# Designing a nanobody against a Brachyspira DUF4325 domain-containing protein

Target sequence: MKLVKKYIVLYKDFSPSPFGRYRTDSDVSGEVFREDCLIPSLNKYDKITINLDKLDGIGPSFWDEAFAGLIIHKNYTLDEINKKIQFECSDDKFLIKYIKSFMEKASNLVKK

Starting nanobody, numbered sequentially rather than by an antibody scheme: EVQLVESGGGLVQAGGSLRLSCVASGITISSNIMAWYRQPPGNERDWVATIGSKTKNYADSVKGRFTVSRDNAKNTLYLQMNSLEPEDTATYYCWDLKQDIWGQGTLVTVSS

Modelled complex:
């Protein structure tokens, strides 16, 4: 049975201060978010909305491993991700574009 | 067969304390990211607390009064609630991020 939509509030449902790339870096790292939240949600739901409010100063390693890691390590295409994942952020309009830039770079790399 | 079962709710006077338990079966929770939410009567679910393997985070309204913890030997998540106020009246739910499952809830009523 597939479910239609899931809403994730990263600040509440995961961490107000995600940090690091791998599980060995922290228990709220990019790898942890990808493997324990994103992948299970992508398998269970048609569409996922991720609210990014109240997150400030999160480092590039987290975003890269969490989202670009779907492309690099989990065989997702950028088109699949754009279809299935929507971002919301009311307090930093540039954060969504920043996150998407990691995925675009990863998509170009794997297509070579 | 994966289940979370909350218990420990009840009627308590303002200023009192309760400890809620969430017993997990079908999974081992020892390092999972888990959360407590509550739903006041007639309202939406509100975030209370999130626990990872080393991190604990709380909603502002409960900071200093509530403590989330875990007993790995008993596969059980706890919420210690001190200095209870009538506005803490709600059904309390535990949630596991990885499995994306909720318990049935346990009702806490705080009388003035």
């Amino acid at each position: 049975m597939k479910l239609v939509k899931k809403y994730i509030v990263l600040y509440k449902d995961f961490s107000p201060s995600p940090f690091g790339r791998y599980r060995t870096d922290s228990d709220v790292s990019g790898e942890v978010f990808r493997e324990d939240c994103l992948i299970p949600s992508l398998n269970k739901y048609d569409k996922i909305t991720i609210n990014l409010d109240k997150l400030d100063g999160i480092g590039p390693s987290f975003w890269d491993e969490a989202f670009a890691g779907l492309i690099i390590h989990k065989n997702y295409t950028l088109d699949e991700i754009n279809k299935k994942i929507q971002f919301e952020c009311s307090d930093d309009k540039f954060l969504i574009k920043y996150i998407k830039s990691f995925m675009e770079k990863a998509s170009n790399l794997v297509k070579k | 067969e994966v289940q979370l079962v909350e218990s420990g709710g009840g009627l308590v006077q303002a200023g009192g304390s309760l400890r809620l338990s969430c017993v997990a079966s079908g999974i081992t929770i020892s390092s999972n990211i888990m959360a407590w939410y509550r739903q006041p009567p007639g309202n939406e679910r509100d975030w209370v607390a999130t626990i990872g393997s080393k991190t604990k985070n709380y909603a502002d309204s409960v900071k200093g009064r509530f403590t989330v913890s875990r007993d790995n030997a008993k596969n059980t998540l706890y919420l210690q609630m001190n200095s209870l106020e009538p506005e803490d009246t709600a059904t309390y739910y535990c949630w596991d991020l990885k499995q994306d499952i909720w318990g049935q809830g346990t009702l806490v009523t705080v009388s003035s």

All structures and binding outcomes here are computed predictions, not laboratory measurements.

## Round 1: I33K and N57T

Should I expect I33K with N57T to boost binding over the template, the best design so far and initially the starting nanobody?

Prediction: No, expect a steep decline. In the template, CDR1's I33 rests against target F14, and CDR2's N57 against target P16. The variant has no reliable pose. A charged lysine may suit the phenyl ring poorly, but either swap could be responsible.

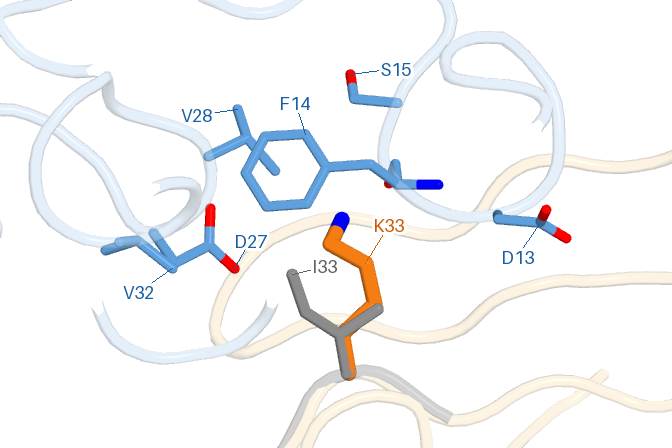
I33K near target F14, overlaid on the template's pose, with the old side chain gray, the new one orange and target residues blue. Dashes in these pictures mark polar contacts in a single prediction; some don't hold up in repeat predictions, and the text doesn't count them.

## Round 2: W95Y

W95Y: keep or toss, binding-wise?

Prediction: Toss; binding worsens sharply. W95, in CDR3, lies against target D13, and with tyrosine the complex cannot be placed with confidence. Both residues are aromatic, so tryptophan's broader ring system may be what matters.

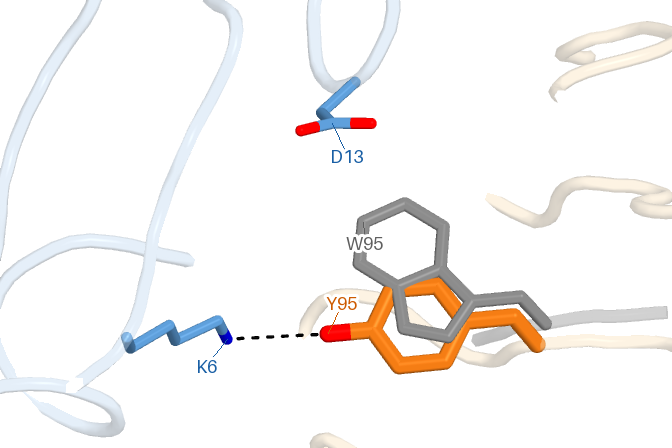
W95Y with target K6 and D13.

## Round 3: I33A and T50A

How should the I33A, T50A variant rank against the template in binding the target?

Prediction: Far below it. Alanine removes most of the side chain that meets target F14 at binder position 33, and the CDR2 hydroxyl through which T50 can hydrogen-bond to the backbone of target K12. No dependable pose emerges, and the two losses cannot be separated.

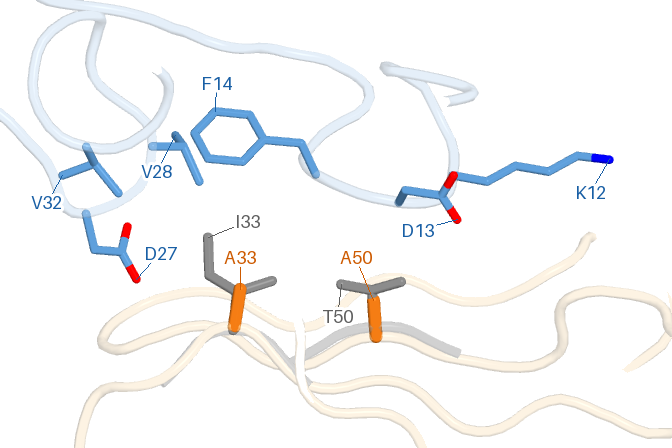
I33A and T50A near target K12 and F14, overlaid on the template's pose.

## Round 4: D100Y

Should I expect D100Y to boost binding?

Prediction: No, a large drop is likely. CDR3's D100 forms a salt bridge with target K6 and a hydrogen bond with target Y45. Tyrosine gives up the charge and adds bulk, either of which could explain why the binding arrangement becomes uncertain.

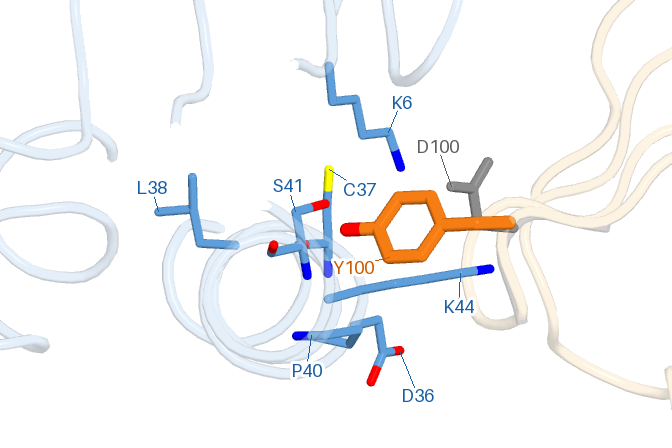
D100Y near target K6 and K44, overlaid on the template's pose.

## Round 5: D100E

Is D100E one to keep or toss for binding?

Prediction: Toss; binding is much weaker. Glutamate preserves the negative charge facing target K6 and Y45, yet yields no convincing pose. Its extra methylene may carry the carboxylate too far, suggesting that this site needs the right reach and that charge alone is insufficient.

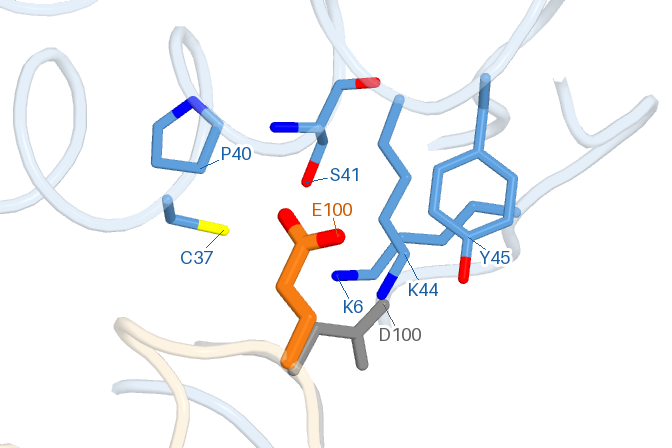
D100E near target K6 and Y45, overlaid on the template's pose.

## Round 6: K56T and L97I

Where should K56T with L97I rank against the template in binding?

Prediction: Well below it. CDR2's K56 has no lasting contact with the target, whereas CDR3's L97 nestles against target F14, D36 and C37. The variant has no trustworthy placement. Isoleucine's branching closer to the backbone is the more obvious suspect, although K56T could act indirectly.

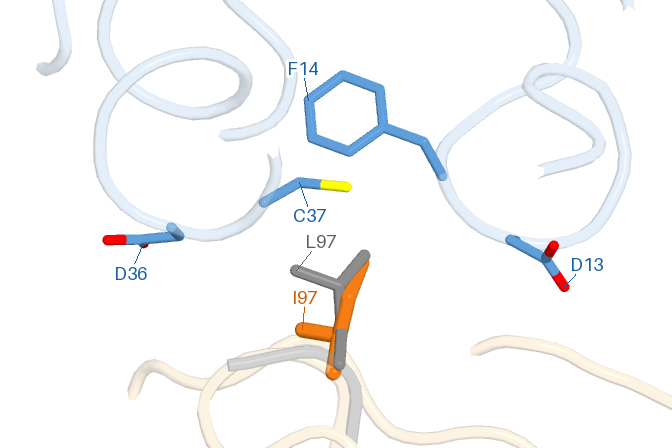
L97I near target F14, D36 and C37, overlaid on the template's pose.

## Round 7: G52V

Should I expect stronger binding from G52V?

Prediction: Yes, a boost is likely. G52, in CDR2, only grazes target D27, while valine packs against target F14 and V28, apparently filling a vacant hydrophobic spot. Other contacts shift too. Binder T55 takes over S53's hydrogen bonds to target D27, and binder I33 gains packing against target D36 as K98 loses it. This variant becomes the template.

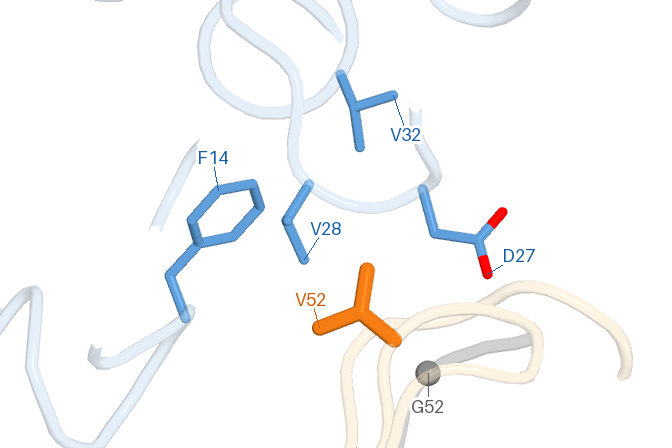
G52V with target F14, D27, V28 and V32.

## Round 8: K98S

K98S: keep or toss, as far as binding goes?

Prediction: Toss; binding worsens. CDR3's K98 now leans on target P40. Serine trades that contact for a hydrogen bond to the backbone of target D36, which in this template does not seem to repay the lost packing.

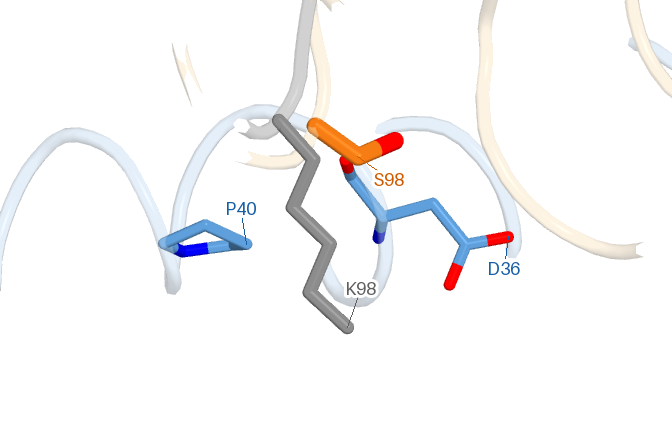
K98S with target D36 and P40.

## Round 9: I33L

How should I33L rank against the template in binding?

Prediction: Far lower. Binder I33 touches target F14 and D36, and its isomer leucine leaves the pose unresolved. Size and hydrophobicity hardly change, so shape is the likely issue: isoleucine branches at the beta carbon, leucine one carbon farther out.

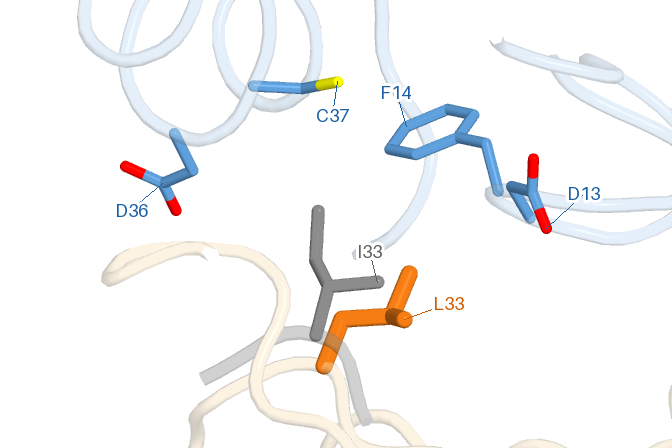
I33L with target F14, D36 and C37.

## Round 10: I33V and L97F

Should I expect I33V with L97F to boost binding?

Prediction: Yes, expect a gain. Binder V33 retains beta branching and the contact with target F14, while exchanging target D36 for C37. Binder F97 keeps what leucine has in this template, a backbone hydrogen bond to target K6 and packing against target D13 and C37, and also reaches target I8. Both swaps plausibly improve the hydrophobic fit, though neither can be credited alone. Both enter the template.

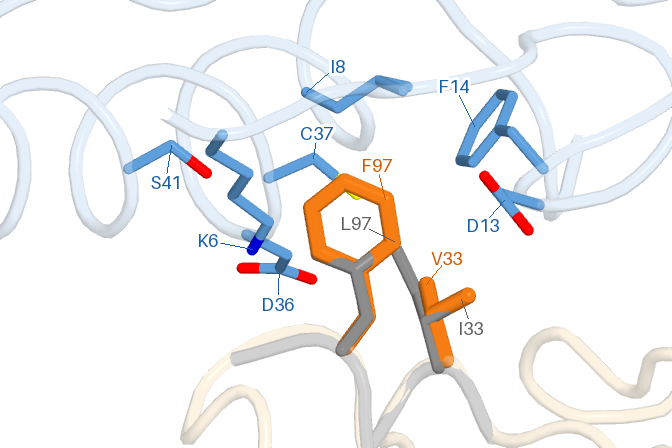
L97F and I33V with target I8, D13, F14 and C37.

## Round 11: V33F

For binding, is V33F a keep or a toss?

Prediction: Toss; binding falls steeply. Binder V33 fits against target F14 and C37, but phenylalanine produces no credible pose. The ring is probably too large for a site that, as round 9 suggests, favors a compact, beta-branched residue.

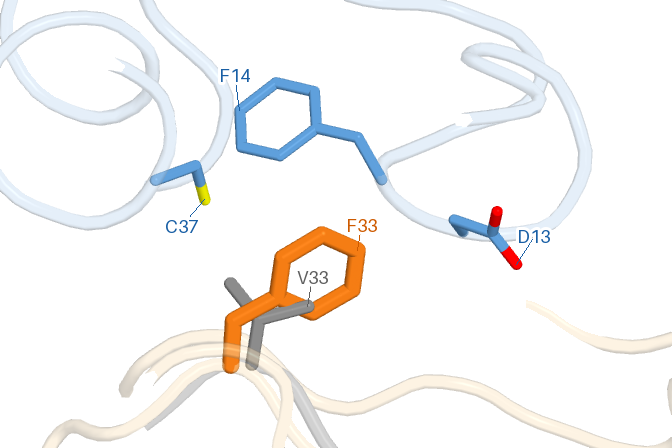
V33F with target D13, F14 and C37.

## Round 12: S31T and S53G

How should S31T with S53G be ranked against the template in binding?

Prediction: About level with it. Neither serine nor threonine at CDR1 position 31 holds a steady contact with the target. At CDR2 position 53, glycine reduces serine's packing against target D27 to a faint touch. Both side chains appear peripheral, and the template stays unchanged.

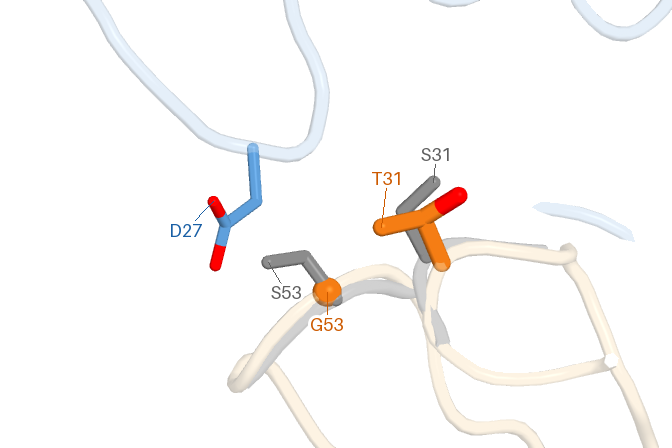
S53G and S31T, with target D27.

## Round 13: K98S and Q99L

Should I expect a binding boost from K98S with Q99L?

Prediction: Yes, an improvement is likely. This time binder S98 retains lysine's contact with target P40, and L99, next along CDR3, keeps glutamine's backbone hydrogen bond to target K44. The new contacts arise in CDR1, where N32 packs against and hydrogen-bonds to target D36.

K98S alone scores poorly on the earlier template of round 8, so its effect may depend on its neighbors. The local contacts do not explain the gain, and Q99L is never tested alone. The template takes both swaps.

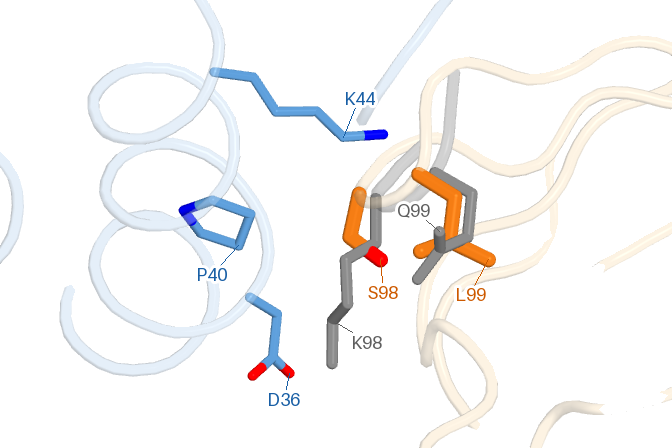
K98S and Q99L with target D36, P40 and K44.

## Round 14: S98T and D100R

S98T with D100R: keep or toss, binding-wise?

Prediction: Toss; binding deteriorates badly. Binder S98 touches target P40, while D100 now packs against target K6 and Y45 and hydrogen-bonds to the latter. The variant lacks a reliable pose. A long, positive arginine beside the target's lysine is a plausible cause, though threonine's added methyl may contribute.

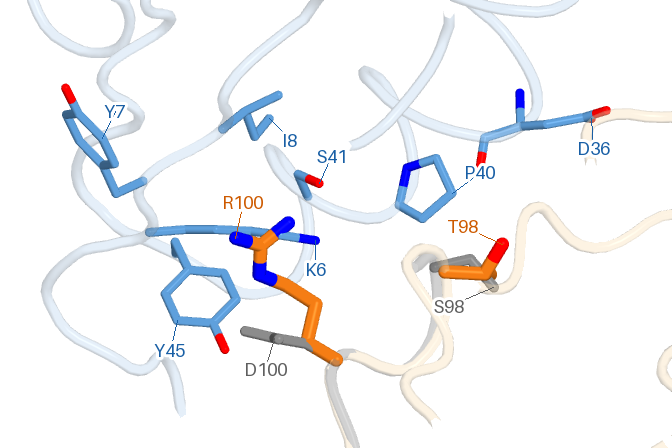
D100R and S98T near target K6, P40 and Y45, overlaid on the template's pose.

## Round 15: N57Y and W95R

Where should the N57Y, W95R variant stand against the template in binding?

Prediction: Far beneath it. The swaps replace binder N57 at target P16 and binder W95 at target D13, and no clear pose results. Arginine could in principle pair with the aspartate, but as in round 2, the site may need tryptophan's broad face. Crowding by the new tyrosine is also possible.

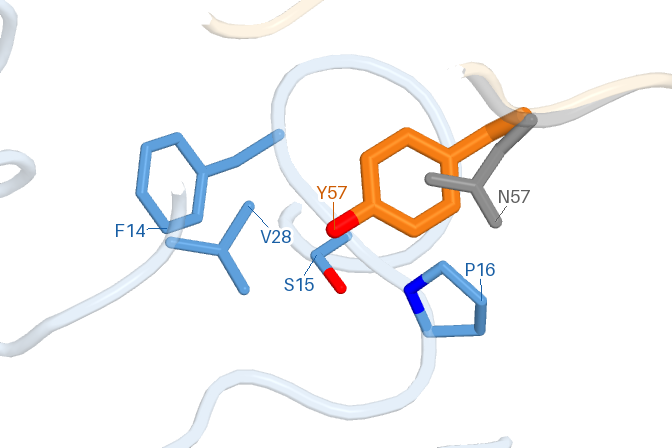
N57Y near target F14 and P16, overlaid on the template's pose.

## Round 16: N32D and D100E

Should I expect N32D with D100E to strengthen binding?

Prediction: No, expect a major decline. Binder N32 packs against and hydrogen-bonds to target D36, so aspartate would bring like charges together. D100E again lengthens the side chain at target K6 and Y45. The pose is uncertain, and since D100E alone is damaging in round 5, N32D's share is unknown.

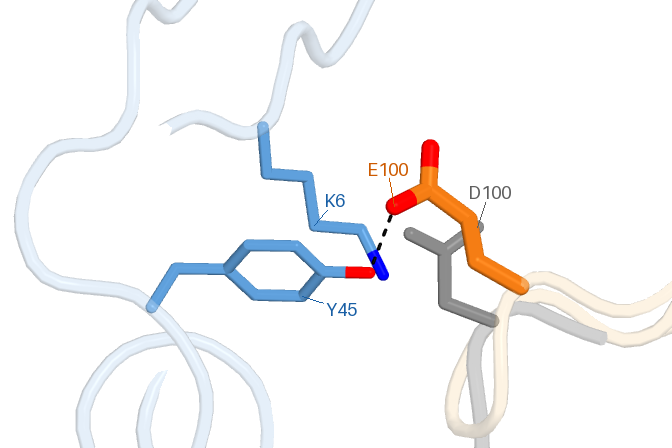
D100E with target K6 and Y45.

## Round 17: T55I and D100N

T55I with D100N: keep or toss for binding?

Prediction: Toss; binding suffers heavily. Binder T55 hydrogen-bonds to target D27 through both backbone and side chain, and packs against target D27 and V28. Isoleucine lacks its hydroxyl, while asparagine at binder position 100 keeps aspartate's size but drops the charge near target K6. Either loss might account for the absence of a dependable pose.

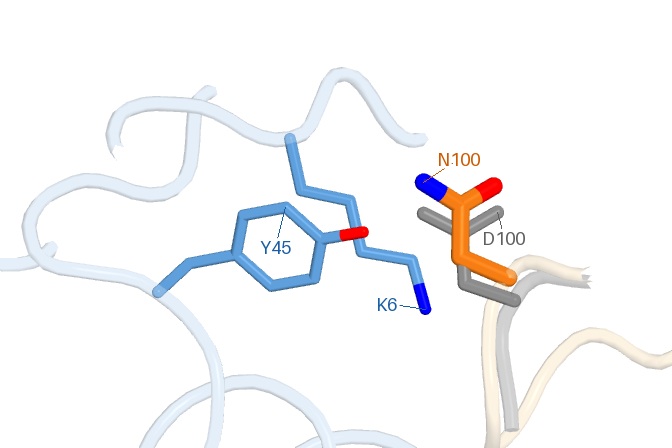
D100N near target K6 and Y45, overlaid on the template's pose.

## Round 18: F97I

How should F97I rank against the template in binding the target?

Prediction: Far below it. Binder I97 keeps the backbone hydrogen bond to target K6 and the packing against target D13, but loses phenylalanine's contacts with target I8 and C37. Binder N32 also lets go of target D36, and T55 stops packing against target D27, although S98 gains a hydrogen bond to the backbone of target D36. This single swap suggests that the ring spans a patch that isoleucine cannot cover.

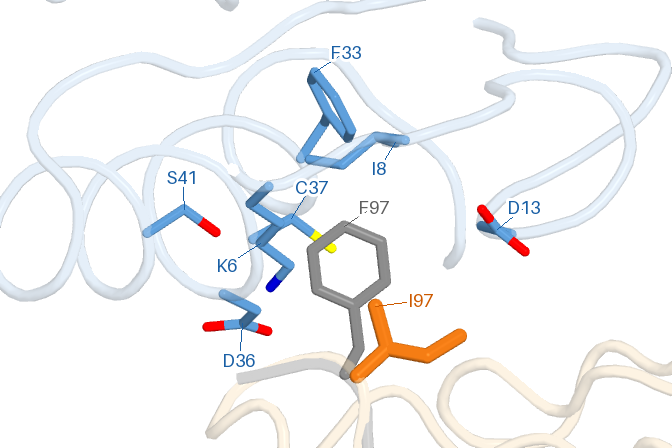
F97I with target K6, I8, D13 and C37.

## Round 19: S98V and D100M

Should I expect S98V with D100M to boost binding?

Prediction: No, expect a sharp fall. Valine makes the binder's contact point with target P40 bulkier, and methionine removes the carboxylate that hydrogen-bonds to target Y45 beside K6. No pose can be assigned with confidence. The result fits the other replacements of D100, though S98V may share the blame.

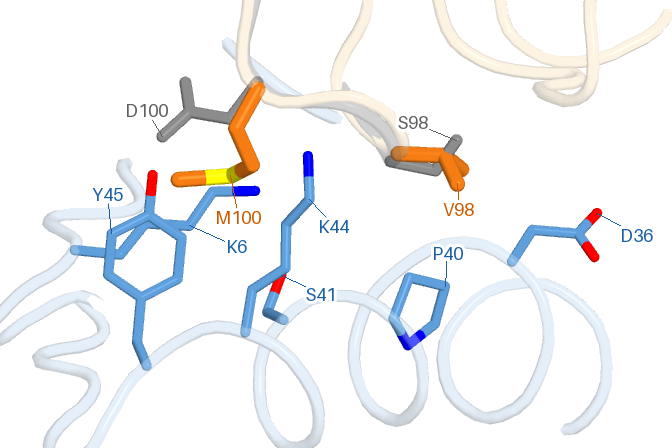
S98V and D100M near target K6, P40 and Y45, overlaid on the template's pose.

## The best design and what the target wants

The best design is the round 13 template, carrying I33V, G52V, L97F, K98S and Q99L. It is predicted to bind far better than the starting nanobody, with a confidently modelled interface.

Final sequence: EVQLVESGGGLVQAGGSLRLSCVASGITISSNVMAWYRQPPGNERDWVATIVSKTKNYADSVKGRFTVSRDNAKNTLYLQMNSLEPEDTATYYCWDFSLDIWGQGTLVTVSS

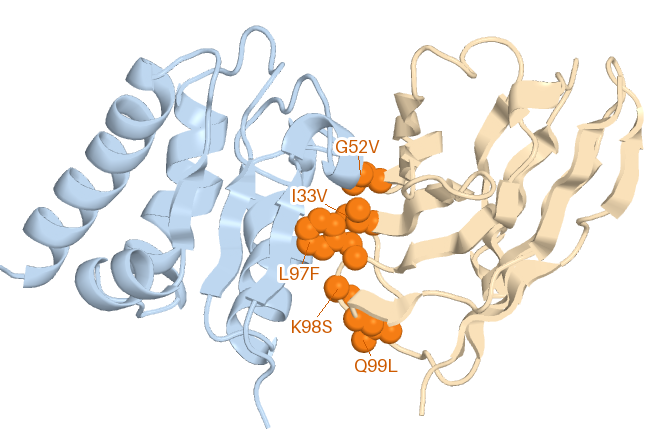
The final complex, with the target pale blue, the binder pale orange and side chains that differ from the start as orange spheres.

The predictions favor closely fitted hydrophobic side chains around target I8, F14, V28 and C37. On the binder, that means a compact, beta-branched residue at 33, valine at 52 and phenylalanine at 97, with tryptophan at 95 against target D13.

They also favor keeping the polar contacts around that patch. Binder D100 meets target K6 and Y45, and every variant that replaces it fares far worse. Binder T55 holds target D27, N32 holds target D36, and T50 holds the backbone of target K12, though these are only changed in pairs, as is N57 at target P16. Framework Y37 and W47 engage target D13 and K12 but go untested. Binder positions 31 and 53 look tolerant, while S98 is favored only in a design that also carries L99.

The swaps to avoid, by these predictions, are leucine or phenylalanine at binder position 33, tyrosine at 95, isoleucine at 97 and anything tried in place of D100, even glutamate. Against this target, similar chemistry is often insufficient without the right length and branching.